Biochemist: How does our starting nanobody sit on its target, Darcynin 1?

Target: MSSPPPPPPVEPAPALTVLLLYTVTPAWLSLSREERRQVEQATLRPLLSRWAPGVRARLYDAEAFTARCSDFAVLEASDLLQFSFFYEALRDTALFTVPYLVVNDLIVGLENGFRHYERQDGLE

Starting nanobody: QVQLVETGGGLVQPGGSLRLSCTASGFISSNQLMTWYRQAPGKQRELVAVILAAFGLSNYTDSVRGRFTISRDNTKNMVYLQMNSLKPEDTAVYYCNVMGVQSWGQGTQVTVSS

Structure prediction before any mutation:
Amino acid sequence: MSSPPPPPPVEPAPALTVLLLYTVTPAWLSLSREERRQVEQATLRPLLSRWAPGVRARLYDAEAFTARCSDFAVLEASDLLQFSFFYEALRDTALFTVPYLVVNDLIVGLENGFRHYERQDGLE
Amino acid sequence: QVQLVETGGGLVQPGGSLRLSCTASGFISSNQLMTWYRQAPGKQRELVAVILAAFGLSNYTDSVRGRFTISRDNTKNMVYLQMNSLKPEDTAVYYCNVMGVQSWGQGTQVTVSS
């Protein structure tokens, strides 16, 4: 019988930064501030808690600075799968089903990802 | 508006293989997450695999890891799902999607039965 192959190198999945650009809908804008808090407490907060620390989010108001979106989120995720499960769960909430927001763009990046895949001789 | 068309489904015996294809009719950046989902009758749609082609990254749910391989050909605007060692529980309609885009294709039926 052949010997088992050597174990593959254990390398953690690379962390991601995701920019989620979105525009709130008239349905969202018609809510009071307290109603908006209640929606967030019923949707975003439980999901961030469930996926912590693998998914973290910071939210930004962008309307005064761009017409591309009203807001954006910067999400940090520990790997592709963690983010994908989080996003699928998020898509099933009132935020997307009413909807209270519409996604303008979803941009994924890795910090210094270019250097991760092209690094041959170390740093300069 | 991006339109997605899934093909390659069919009837196969347990242990068999199928290769699914997803053709996009619009521009899709290599920096977007492309996914395969599946939905069995009476069940919720579930994630199967995800790829971020710009960085050569992919991942899978535990139920398919080691058996399924997602890949993307950016020059042909296509995403593939190679499915090996198929089991009856893999029976479902399979959908591809671009994460952040709200449209869905009609899917392609995969049936694994003896």

Structural biologist: Structures and outcomes here are all computed predictions, with nothing measured in a lab. Numbering runs sequentially along each chain, not by an antibody scheme.

In CDR1, N31 hydrogen-bonds to the backbone of target V108, and L33 nestles among target L80, F83 and V108. CDR2's V50, L52, F55 and L57 cover a nonpolar patch including target P14, L80, V108 and L110, while its N59 meets target L81. CDR3's M99 lies against target F83, S84 and Y87. From the framework, L47 and T61 contact target F85, and Y37 hydrogen-bonds to target E88.

Biochemist: What does V50W+L57M do in CDR2?

Structural biologist: Predicted affinity decreases sharply. Binder V50 rested against target L80, and binder L57 against target P14 and L110, but the variant cannot be placed reliably. Tryptophan may be too bulky here.

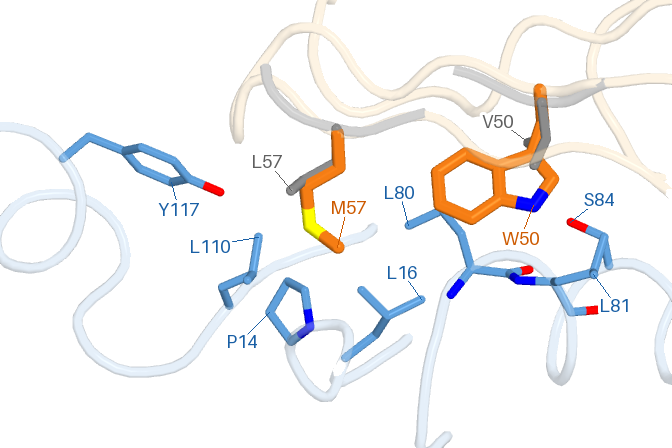
V50W+L57M overlaid on the earlier pose near target P14, L80 and L110, with old side chains gray, new ones orange and target residues blue. Here and below, any dashes link polar atoms that lie close in one sampled model; the text follows the consensus of the predictions, so the two can differ.

Biochemist: And V50T+F55V?

Structural biologist: It greatly underperforms the start in silico, with no dependable binding geometry. Threonine would bring a hydroxyl beside target L80, and valine removes the ring that reached target L110 and G113. Either could matter.

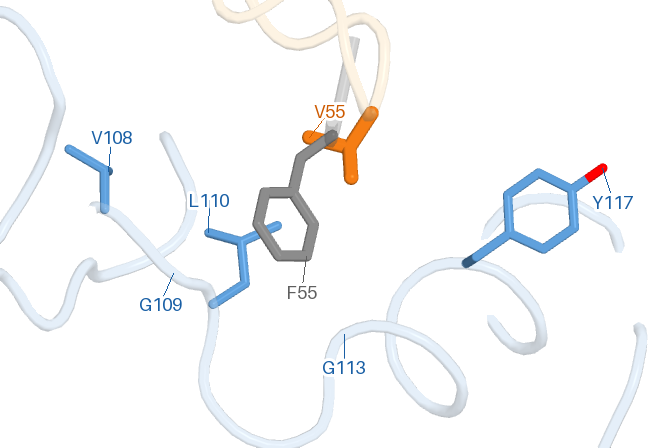
F55V near target V108, L110 and G113.

Biochemist: What about V50N+I51L+L57V?

Structural biologist: This is expected to reduce affinity greatly, and the docking is uncertain. Binder I51 only grazed target L80, so I suspect the polar asparagine near that leucine, or valine's shorter reach toward target P14 and L110.

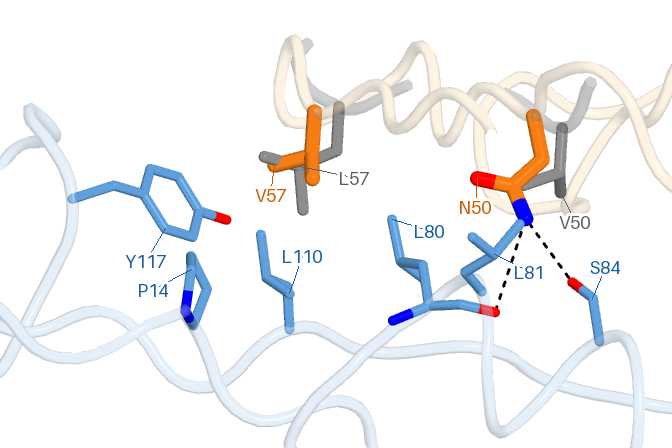
V50N+L57V near target P14, L80 and L110.

Biochemist: How does G100M+V101T+Q102M fare in CDR3?

Structural biologist: Predicted affinity increases, making this the current lead. The old residues hardly engaged the target. Now M100 lies along target strand residues V103, D105 and L106, and M102 meets target R91 and F96. The backbones of binder T101 and M99 hydrogen-bond to target R91, and binder Q32 bonds to target L106's backbone. The flexible methionines plausibly cover unused surface, though no change is isolated.

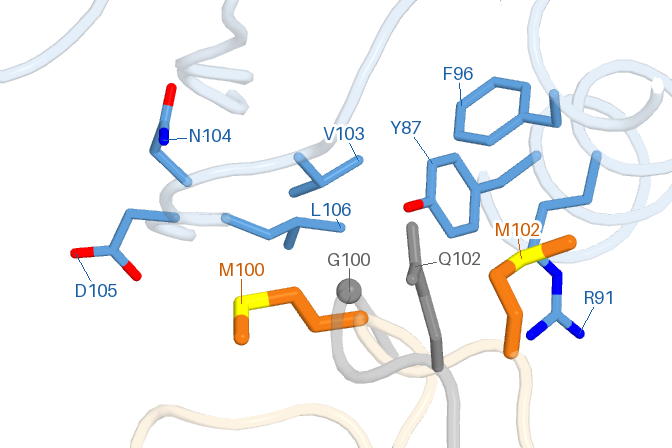
G100M+Q102M near target R91, F96, V103 and L106.

Biochemist: On that lead, what does Q32N+L57E do?

Structural biologist: It underperforms in silico. Asparagine, a carbon shorter, loses the hydrogen bond to target L106, while glutamate keeps target P14 but loses L110. A new bond from binder N97 to target R91 apparently cannot compensate.

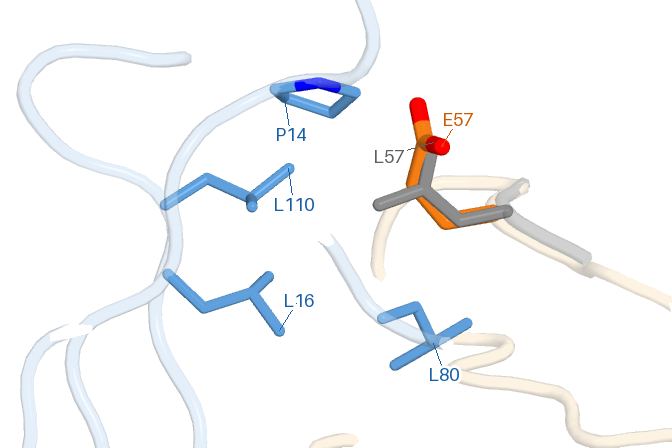
L57E near target P14 and L110.

Biochemist: And L52N+T101H, across CDR2 and CDR3?

Structural biologist: That is expected to enhance affinity greatly, and it becomes the current lead. N52 contacts target V108 as the leucine did, while H101 loses the backbone bond to target R91. Binder N31 and F55 gain contact with target V108, binder L33 reaches target L106, and binder Y37 stops resting against target E88. The loops may settle better onto the strand, but the changed residues' own contacts don't explain the gain.

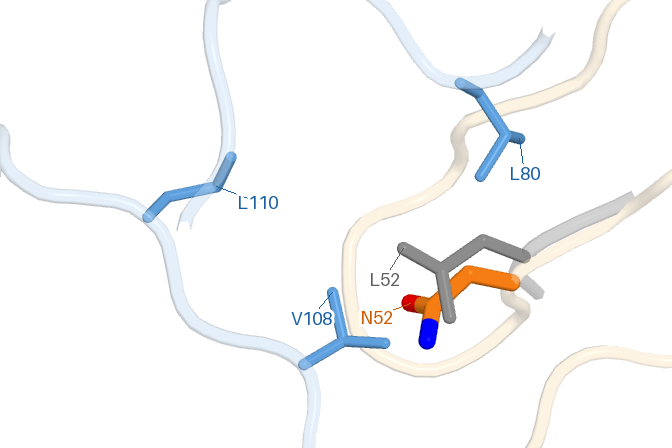
L52N near target L80, V108 and L110.

Biochemist: What happens with L33H+I51L+L57E?

Structural biologist: Predicted affinity falls far below the current lead's, and no reliable pose emerges. Binder L33 sat among target L80, F83, L106 and V108, greasy surroundings that probably suit histidine poorly. Glutamate would also put charge beside target P14 and L110.

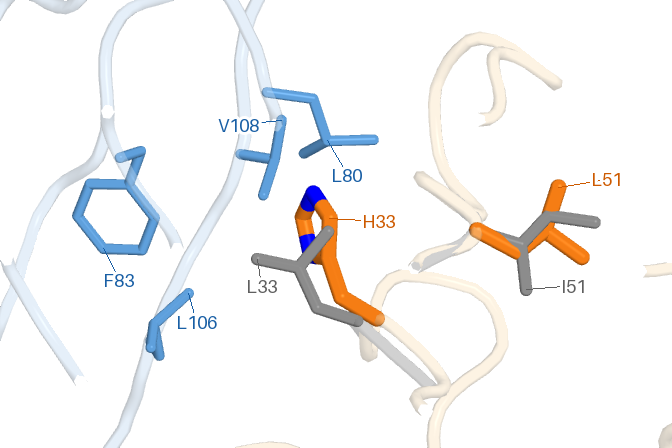
L33H+I51L overlaid on the earlier pose near target L80, F83, L106 and V108.

Biochemist: What about N52L+M102D?

Structural biologist: It underperforms heavily in silico. D102 forms a salt bridge with target R91 but gives up methionine's contact with target F96. L52 touches target L80 as well as V108, yet binder N31 and L33 lose their recently gained contacts, and binder Y37 loses a hydrogen bond the lead makes to target R91. This fits N52 helping to seat the loops, although the aspartate confounds the comparison.

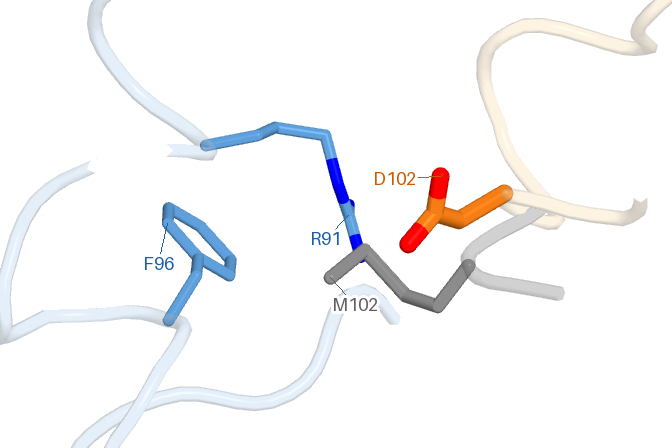
M102D near target R91 and F96.

Biochemist: How about N31Y+V50W+N59R?

Structural biologist: Predicted affinity decreases steeply, and the placement is unresolved. The original residues met target V108, L80 and L81, respectively. Each replacement is larger, so crowding is plausible.

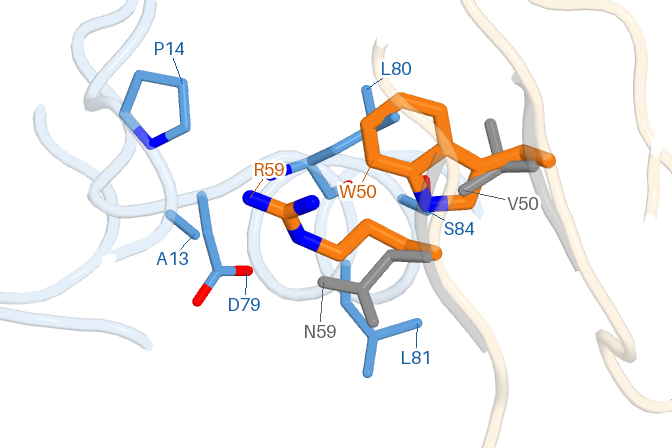
V50W+N59R overlaid on the earlier pose near target D79, L80 and L81.

Biochemist: And V50K+F55R+S58M, all in CDR2?

Structural biologist: A large loss of affinity is expected, with no trustworthy pose. Binder S58 was marginal to the interface, but V50 covered target L80, and F55 covered target V108, G109 and L110. Positive charges probably match those nonpolar surfaces badly.

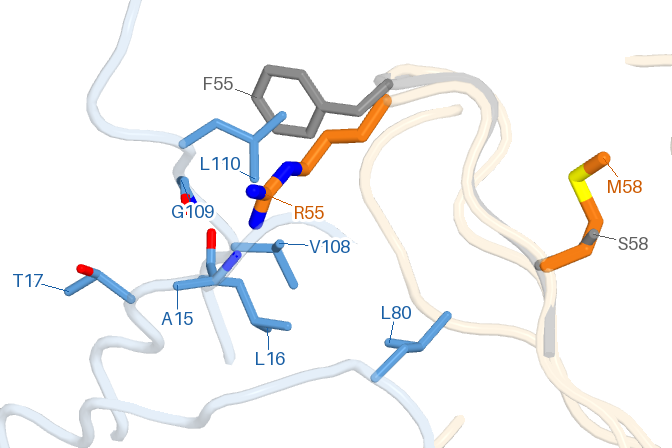
F55R+S58M overlaid on the earlier pose near target L80, V108 and L110.

Biochemist: What does L33I+F55L+M100P give?

Structural biologist: Predicted affinity decreases. L55 keeps phenylalanine's partners, but I33 loses target L106. P100 gives up target D105 while gaining backbone hydrogen bonds to target Y87 and R91. Despite added contacts from binder M99 and M102, binder Q32 and Y37 lose their hydrogen bonds and L47 leaves target F85. Gains around CDR3 may come at the expense of the fit elsewhere.

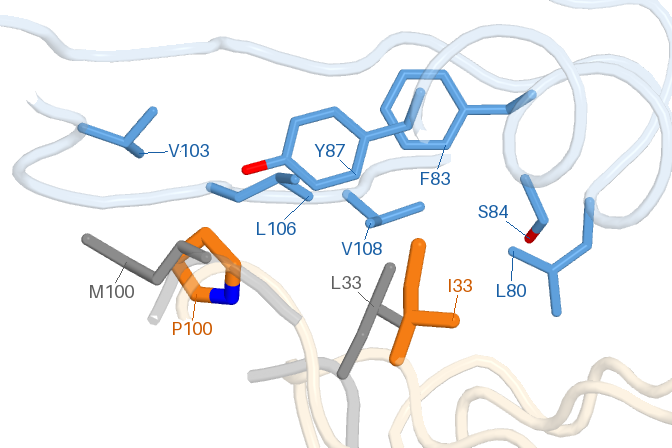
L33I+M100P near target F83, Y87, V103 and L106.

Biochemist: And N31K+V50A?

Structural biologist: In silico it underperforms by a wide margin, without settling into a credible pose. Lysine may not reproduce asparagine's bond to the backbone of target V108, and alanine offers less surface to target L80.

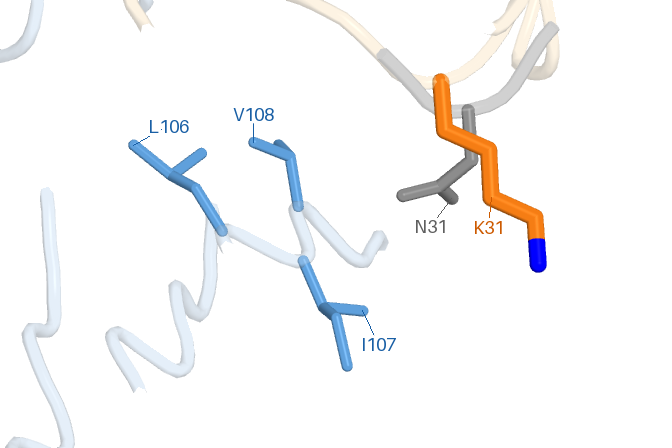
N31K near target L106, I107 and V108.

Biochemist: What about N31S+N59D?

Structural biologist: This pair is expected to reduce affinity. Serine loses the hydrogen bond to target V108, and binder Q32 loses its bond to target L106. D59 still meets target L81 but sits near target D79, where the negative charges probably repel.

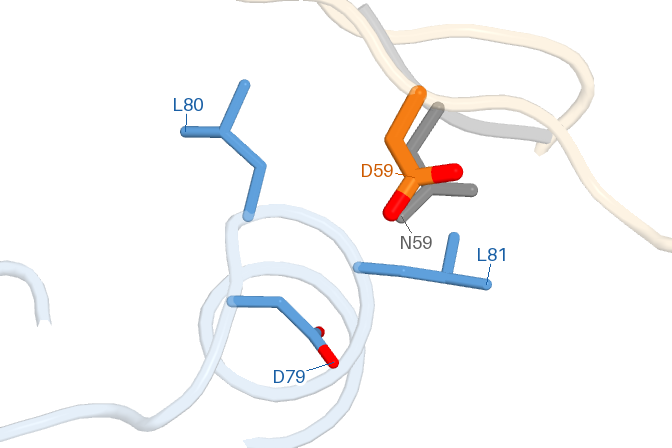
N59D near target D79 and L81.

Biochemist: How does N31Q+S58K+M99I compare?

Structural biologist: Predicted affinity decreases greatly. Q31 retains an amide but loses the bond to target V108, suggesting that length matters. Branched I99 keeps target S84 and Y87 but misses F83, while K58, like the serine, only skims target L80. Binder T61 also leaves target F85, and new hydrogen bonds to target E88 and R91 don't rescue the variant.

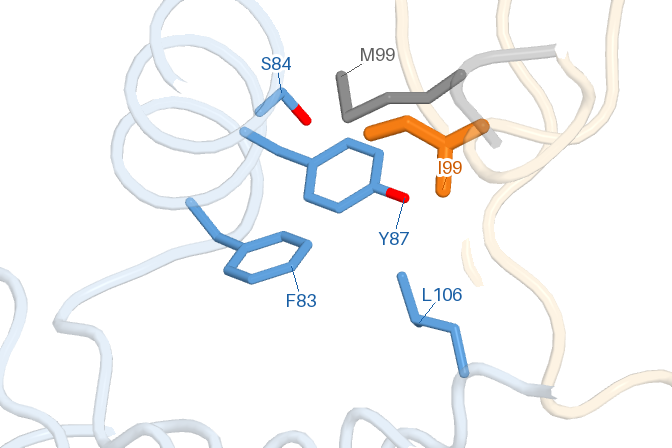
M99I near target F83, S84 and Y87.

Biochemist: And F55Q+L57F?

Structural biologist: It strongly underperforms in silico. Q55 hydrogen-bonds to target L110's backbone but loses the ring's nonpolar contact with target V108 and L110. F57 trades target P14 for L16, and the framework's Y37 bond and T61 contact disappear. The new hydrogen bond seems a poor exchange.

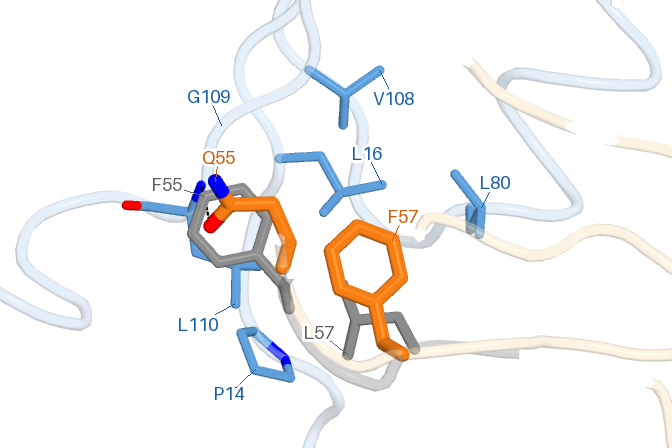
F55Q+L57F near target P14, L16, V108 and L110.

Biochemist: What comes of L33R+V50N+M99I?

Structural biologist: Affinity is predicted to drop sharply, and the binding arrangement is unclear. Arginine would push charge into leucine's hydrophobic niche, while the other changes could disturb contacts with target L80 and F83, which line that same niche.

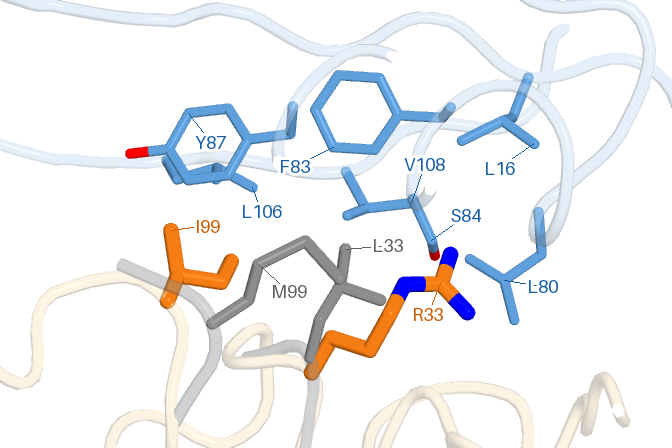
L33R+M99I overlaid on the earlier pose near target L80, F83, Y87 and V108.

Biochemist: What about F55Y+L57F?

Structural biologist: It is expected to reduce affinity substantially. Y55 retains only target G109, and F57 only target L110. Binder N31 loses its hold on target V108, and binder Y37 its bond to target R91. Even modest added bulk may shift the interface, though either change could be responsible.

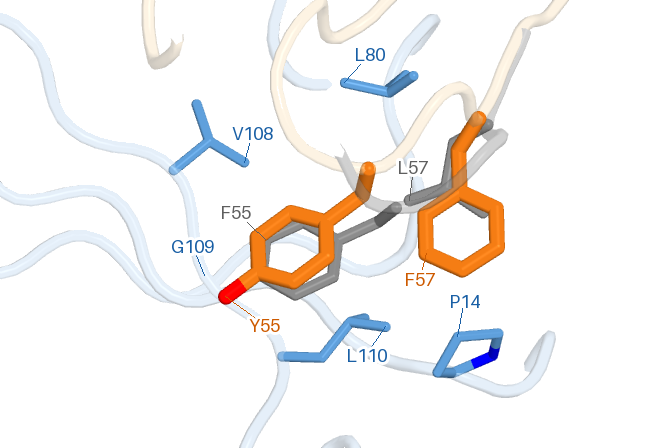
F55Y+L57F near target P14, V108, G109 and L110.

Biochemist: And I51S+F55W+L57D?

Structural biologist: This variant underperforms severely in silico, and its pose is too uncertain to read. Tryptophan may not fit phenylalanine's place over target V108 to L110, aspartate would bring charge beside target P14, and serine might loosen the support beneath CDR2.

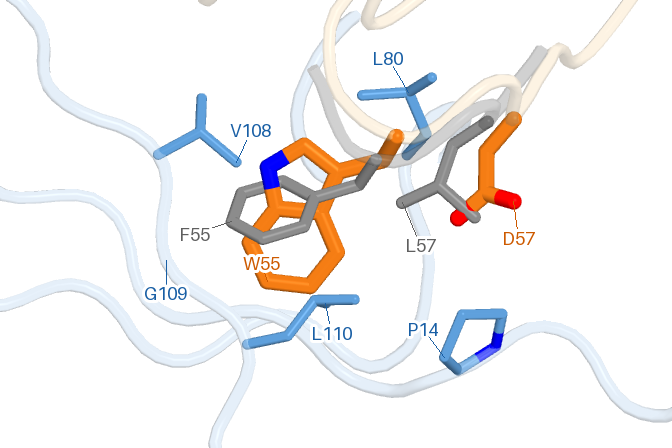
F55W+L57D near target P14, V108 and L110.

Biochemist: Which design is best overall?

Structural biologist: The current lead, carrying L52N+G100M+V101H+Q102M relative to the start. Its predicted affinity is far higher, and its interface is modelled with confidence.

Final nanobody: QVQLVETGGGLVQPGGSLRLSCTASGFISSNQLMTWYRQAPGKQRELVAVINAAFGLSNYTDSVRGRFTISRDNTKNMVYLQMNSLKPEDTAVYYCNVMMHMSWGQGTQVTVSS

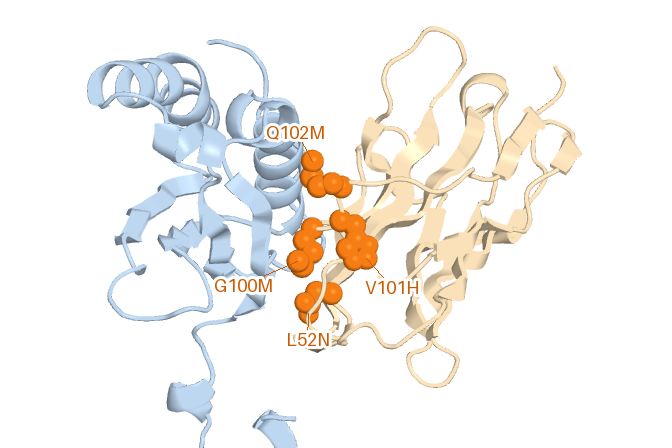
The final complex, with the target pale blue, the binder pale orange and side chains differing from the start as orange spheres.

Biochemist: So what does this target want from a binder?

Structural biologist: The predictions favor fitted hydrophobic side chains across its helices and strand. Binder L33 sits among target L80, F83, L106 and V108, binder V50 covers target L80, and binder F55 and L57 flank target L110. In CDR3, they favor long, flexible methionines at 99, 100 and 102, reaching target F83, L106 and F96, respectively.

They also favor neutral amides of suitable length: binder N31 and Q32 bonding to the target strand's backbone, N52 beside target V108, and N59 beside target L81. The framework contributes Y37's bond to target R91, with L47 and T61 against target F85.

They disfavor charged or polar replacements at binder 33, 50, 55 and 57, larger rings in CDR2, and negative charge near target D79. Every variant that changes binder V50 loses a reliable pose, and an extra salt bridge or hydrogen bond is no guarantee of improvement when nonpolar contact is lost. Because the changes always come in groups, each single-position preference remains an inference.